Mutations in a minibinder against a Leptospira polyketide cyclase/dehydrase and lipid transport protein

Target sequence, possibly one domain of the Leptospira protein: MLTTTIAFTVPSPLAKAFNYVSDLENLPEWDSYILECKRVPGTNKYELKVGIGFWKLTSCYNLEEERYPTRIVITKENRFLQLRDTYSFYPDPKGTDTDTKIVFTNRFRLKRLGCLLNVWAYRKIRNQICKDMRSLQETLSQGKTIRSRSFQVIKS

Starting binder, 68 residues: DKAKEFLKELERNFLAALRKGNPDAADAFLGLAIYFASKVDDGDDFDELRKVVEPLSEEAYRRLEKSQ

The site combines hydrophobic target residues in strands (I52, W55, L57, F108), loops (F80, L113) and helix (L116, W120, A121) with the basic K76, R79 and K124. Binder helix 1 runs from target F80 to W120, helix 2 spans the site from target K124 to the strands, and helix 3 meets target W55 and L57. Nothing here is measured: all structures and effects on binding are a model's predictions. Each round mutates the incumbent, the best design so far.

Round 1 tests G31A+R63E, and the design ranks lower. Neither G31 in binder helix 2 nor R63 in helix 3 has a steady target contact, and the variant cannot be placed reliably, so contacts do not explain the result.

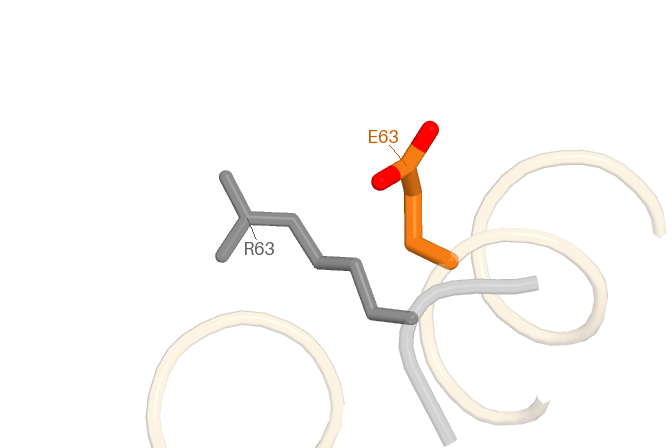
R63E has no target residue near enough to draw; close-ups show old side chains in gray, new ones in orange and target residues in blue. Throughout, dashed lines are the polar contacts of just the one model drawn; the description keeps to bonds found in a majority of the models.

In round 2, L18V+A28F is predicted to weaken binding. Binder L18 rests on target W120, which a shorter valine may not reach, while phenylalanine adds bulk at a position with no steady target contact. The binding mode becomes uncertain, and either mutation could be responsible.

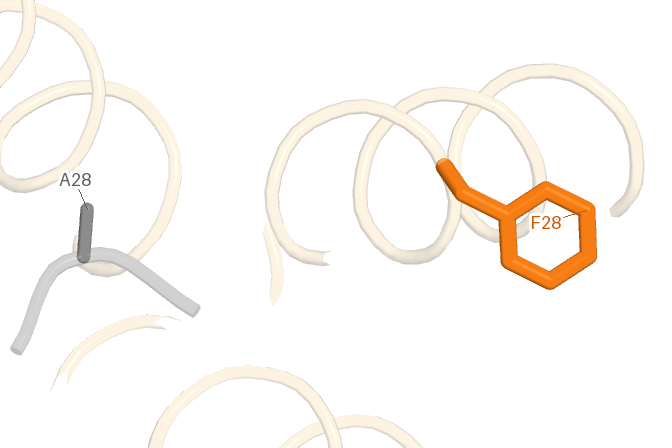
A28F is overlaid on the earlier pose, with no target residue close enough to show.

With L15M+Y35E in round 3, predicted affinity falls. Binder L15 only grazes target C115 and N118, but Y35 covers target V50, I52 and L57. A carboxylate probably suits that hydrophobic patch poorly, although no dependable complex emerges to confirm this.

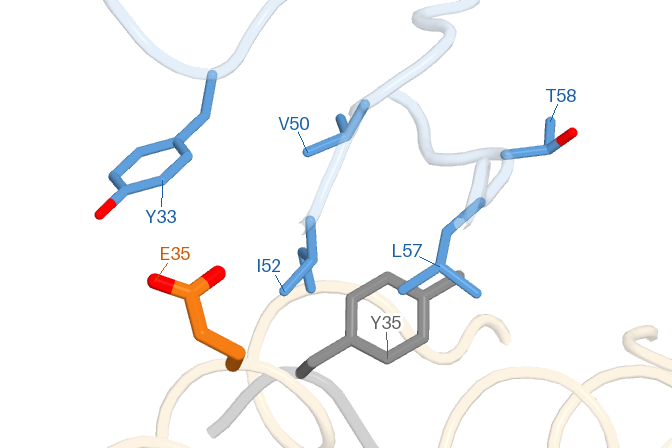
Y35E is shown with target Y33, V50, I52, L57 and T58.

Round 4 introduces Y35L+V52K, and the modelled interaction gets stronger. Binder L35 gives up target V50 but keeps I52 and L57, so the patch retains a nonpolar partner. Binder residue 52 leaves target L57 and, as lysine, merely brushes W55. Elsewhere, binder E11, L30 and P55 gain contacts with target L113, W120 and W55, respectively, suggesting that the helices settle more closely. Both mutations are carried forward.

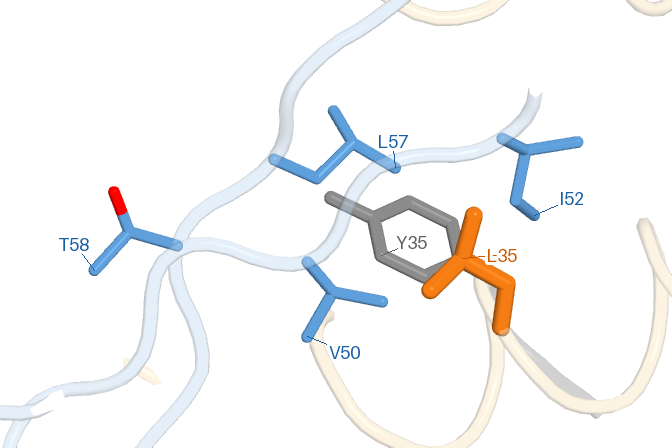
Y35L is shown with target V50, I52, L57 and T58.

A28F+V40A, in round 5, ranks far lower than the new incumbent. Binder V40 lies against target F80, and alanine trims that side chain while F28 may crowd the binder's own helices. Without a reliable placement, the two effects cannot be separated.

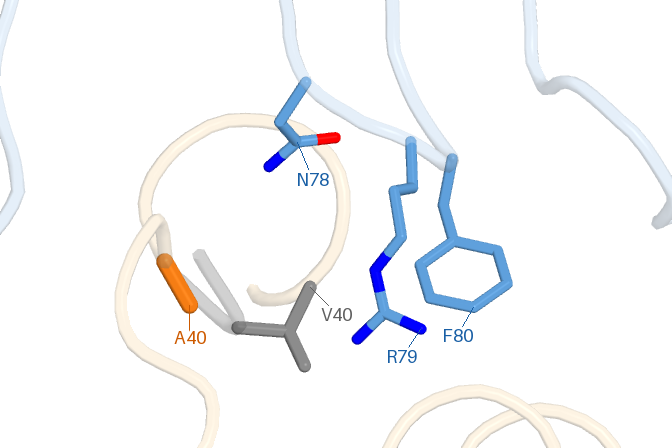
V40A is overlaid on the earlier pose beside target N78, R79 and F80.

Round 6 tries L15V+A28F, and predicted binding is much weaker. Binder L15 has only marginal contact with target C115 and N118 to lose, yet the model finds no convincing complex. All the variants with A28F share this behavior, which casts suspicion on bulk there without isolating it.

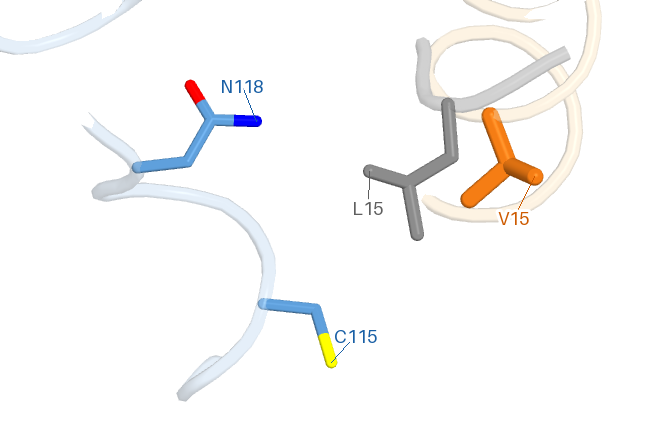
L15V is overlaid on the earlier pose beside target C115 and N118.

In round 7, L7F+F14M makes predicted affinity fall sharply. Binder L7 sits against target F80 and L113, and F14 against target L116, N118 and W120. Enlarging one side chain and removing the other's ring may spoil the fit of helix 1, but the new arrangement is too uncertain to read.

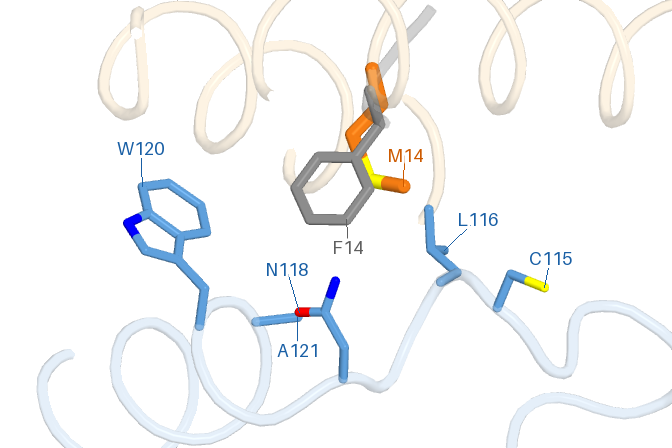
F14M is overlaid on the earlier pose among target C115, L116, N118, W120 and A121.

Round 8 brings K4L+V40A, which is predicted to strengthen binding greatly. Binder K4 touches target F80 but holds a positive charge near target R112; leucine contacts both, presumably without the repulsion. Binder A40 still reaches target F80. Along helix 1, K8 gains a hydrogen bond to the backbone of target R112, and binder E11 and F14 meet target L117. E11 also loses its packing against target C115 and its hydrogen bonds to the C115 and L116 backbone. Charge relief is a plausible cause, though K4L is not tested alone. Both mutations join the incumbent.

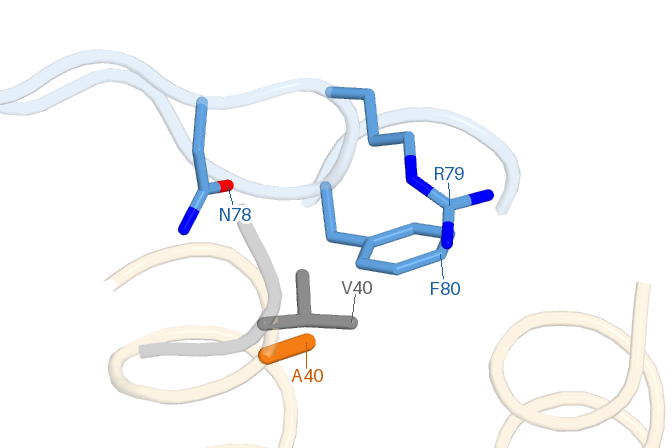
V40A is shown with target N78, R79 and F80.

With G31A+S57A in round 9, predicted affinity rises. Binder G31 skims target K124, whereas S57 and both new alanines lack steady target contacts. Alanine favors helices more than glycine or serine does, so the benefit may be indirect. Binder I34 moves from target A121 to F108 and L110, and binder D41 gains a hydrogen bond to the backbone of target R79. Both mutations are kept, and the result of round 1 evidently depends on R63E or on the earlier background.

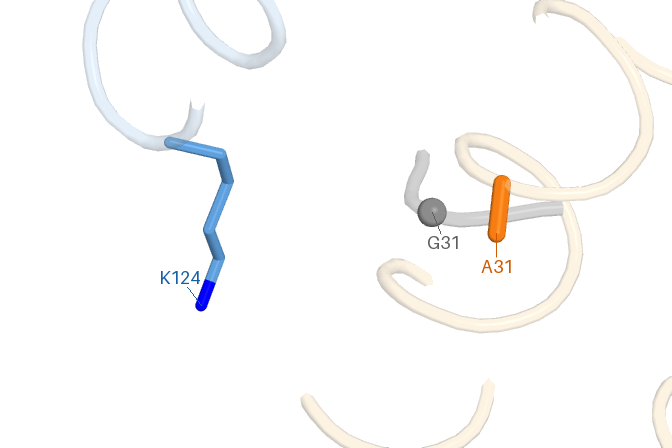
G31A is shown with target K124.

Round 10 tests L7V+E11Y, and the modelled interaction gets much weaker. Binder E11 lies along target L113 and L117 and hydrogen-bonds to the G114 backbone, a fit that bulky tyrosine may not reproduce. Valine at binder position 7 may also fall short of target F80 and L113. No trustworthy pose is available to check either idea.

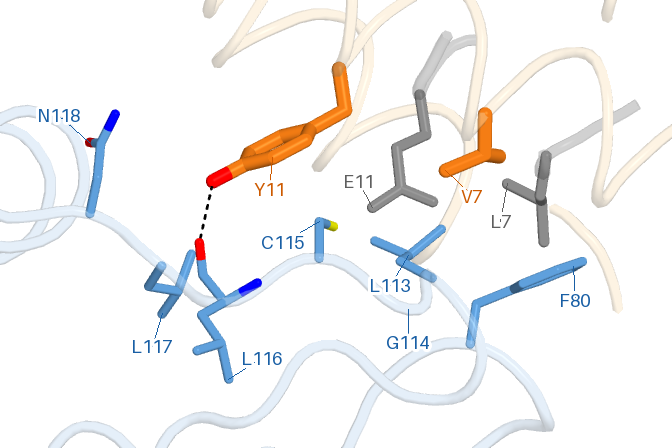
L7V+E11Y is shown with target F80 and L113 through N118.

L32S+D44A, in round 11, ranks far lower. Neither original residue contacts the target steadily; afterward, binder S32 grazes target W55 and binder A44 stays clear. However, the binder shifts, and its I34 loses target F108. Residues outside the interface may therefore help hold helix 2 in position.

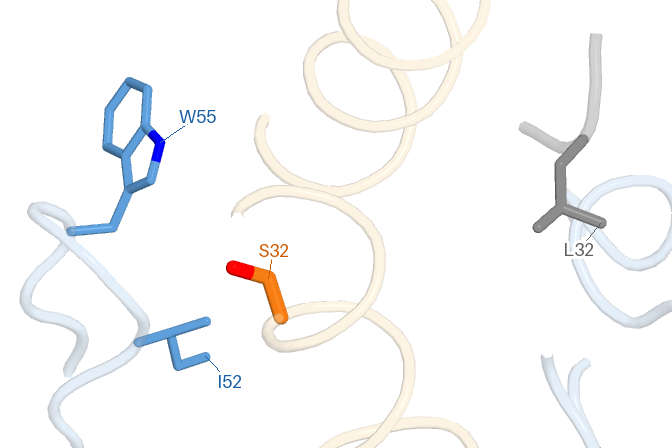
L32S is shown near target I52 and W55, with the old binder overlaid on the new pose.

In round 12, F14I+P55L is predicted to weaken binding substantially. Binder I14 keeps target L117 and W120 but not L116, while binder L55, like the proline, touches target W55. Binder L15 and L18 also lose target L116, and binder L30 loses target L117. New contacts from binder A26 to target W120 and binder I34 to target I125 apparently do not make up for this looser hold on the two leucines.

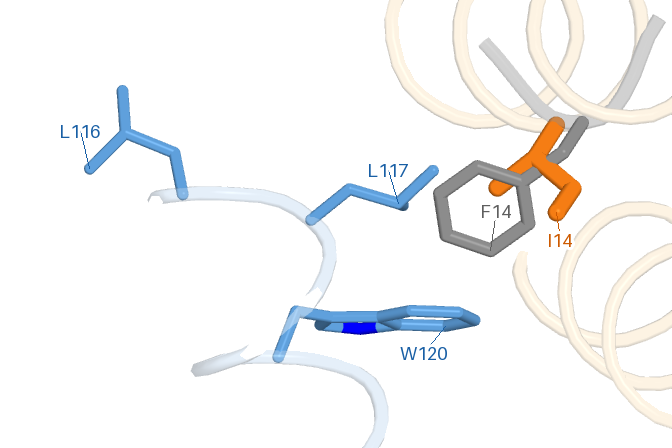
F14I is shown with target L116, L117 and W120.

Round 13 combines F14M+L30F, and predicted affinity falls steeply. Methionine at binder position 14 also misses target L116. Binder L30 spans target L117, W120, A121 and K124, whereas phenylalanine retains only the last two. Binder D1 gains a salt bridge to target R112, but binder E11 loses target L113, and binder A37 loses target F80 and L81. Shape seems to matter here beyond hydrophobicity.

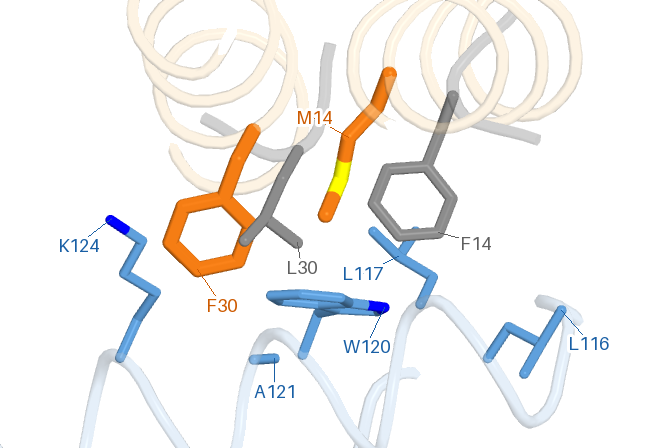
F14M+L30F is shown with target L116, L117, W120, A121 and K124.

For I34E+L56Y in round 14, predicted binding is weaker. Binder E34 keeps the isoleucine's contacts with target F108 and L110, but probably pays to shed water against these nonpolar side chains. Binder Y56 stays on target W55, while neighboring binder P55 loses it.

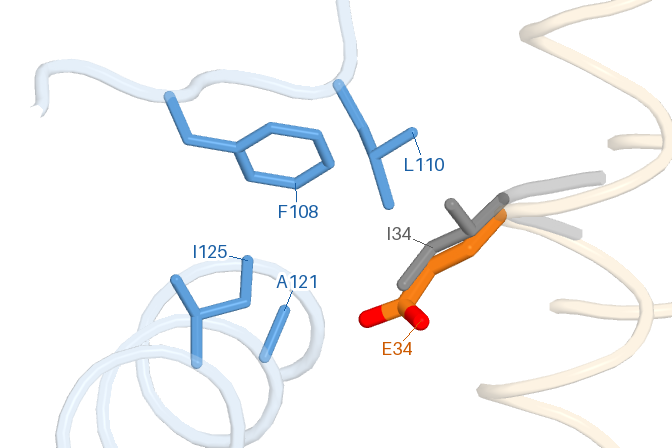
I34E is shown with target F108, L110, A121 and I125.

Round 15 tries L4W+D41K, and the design ranks lower. Binder W4 keeps target F80 and R112 and adds K111. Binder D41 contacts target N78 and holds R79 by a salt bridge and a hydrogen bond to its backbone; lysine loses all of this and may be repelled by the arginine. The backbone of binder A40 gains a hydrogen bond to target N78, but binder I34 loses target L110.

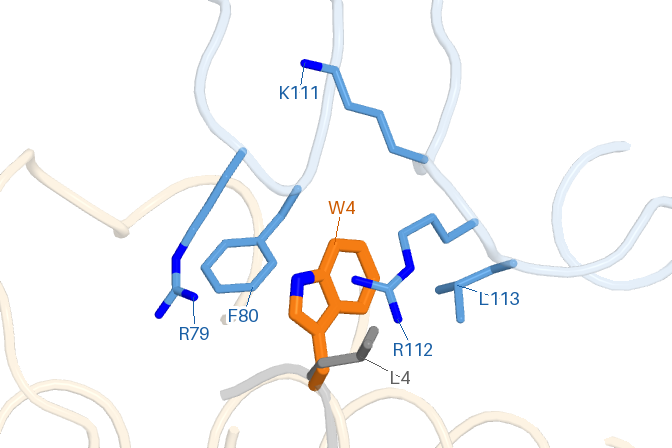
L4W is shown with target R79, F80, K111, R112 and L113.

With A37D+L56V in round 16, the modelled interaction gets far weaker. Binder residue 37 keeps its backbone hydrogen bond to target N78 and its contact with F80, but trades L81 for L110, placing a charge in nonpolar surroundings that likely disfavor it. Binder V56 still touches target W55. Elsewhere, binder L7 and I34 lose target L113 and F108, respectively.

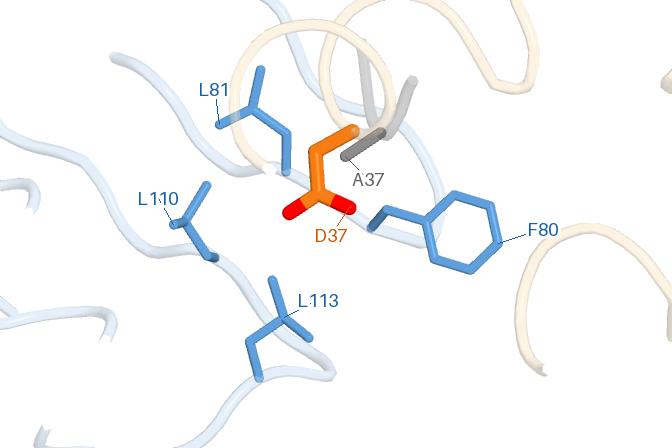
A37D is shown with target F80, L81, L110 and L113.

In round 17, E11L+L30M ranks far lower. A leucine side chain cannot replace the hydrogen bond from binder E11 to the backbone of target G114, and flexible methionine may fit target L117, W120, A121 and K124 less well than binder L30. Both ideas remain inferences, since the variant has no well-defined position on the target.

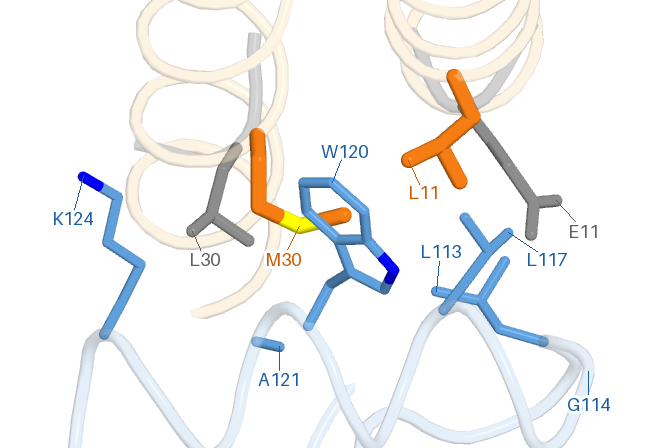
E11L+L30M is shown with target L113, G114, L117, W120, A121 and K124.

The best design overall is that of round 9, carrying K4L+G31A+Y35L+V40A+V52K+S57A. It ranks far higher than the start, and its interface is predicted with confidence.

Final sequence: DKALEFLKELERNFLAALRKGNPDAADAFLALAILFASKADDGDDFDELRKKVEPLAEEAYRRLEKSQ

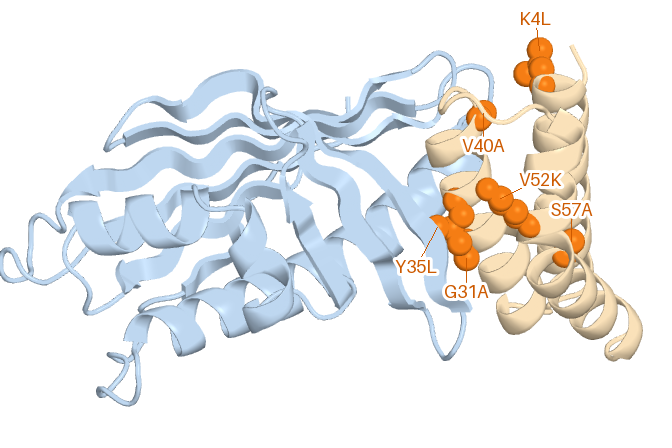
The whole final complex shows the target in pale blue and the binder in pale orange, with side chains that differ from the start as orange spheres.

Because mutations come in pairs, preferences at single positions are inferred. The predictions favor a closely fitted nonpolar face: binder L4, L7, A37 and A40 around target F80; binder F14, L15, L18 and L30 over target L116, L117 and W120; binder I34 on target F108 and L110; binder L35 on target I52 and L57; and binder P55 and L56 on target W55. They favor polar partners around that face, with binder D1 and D41 at target R79, binder D27 at target K124, and binder K8 and E11 at the backbone of target R112 and G114. Alanine appears to suit binder helix positions 31 and 57.

The predictions argue against positive charge near target R79 or R112, carboxylates at binder positions 34, 35 and 37, and a large ring at 28. They also disfavor variants that replace binder L7, E11, F14 or L30, or that change L32 and D44 together, even though that pair lies outside the interface.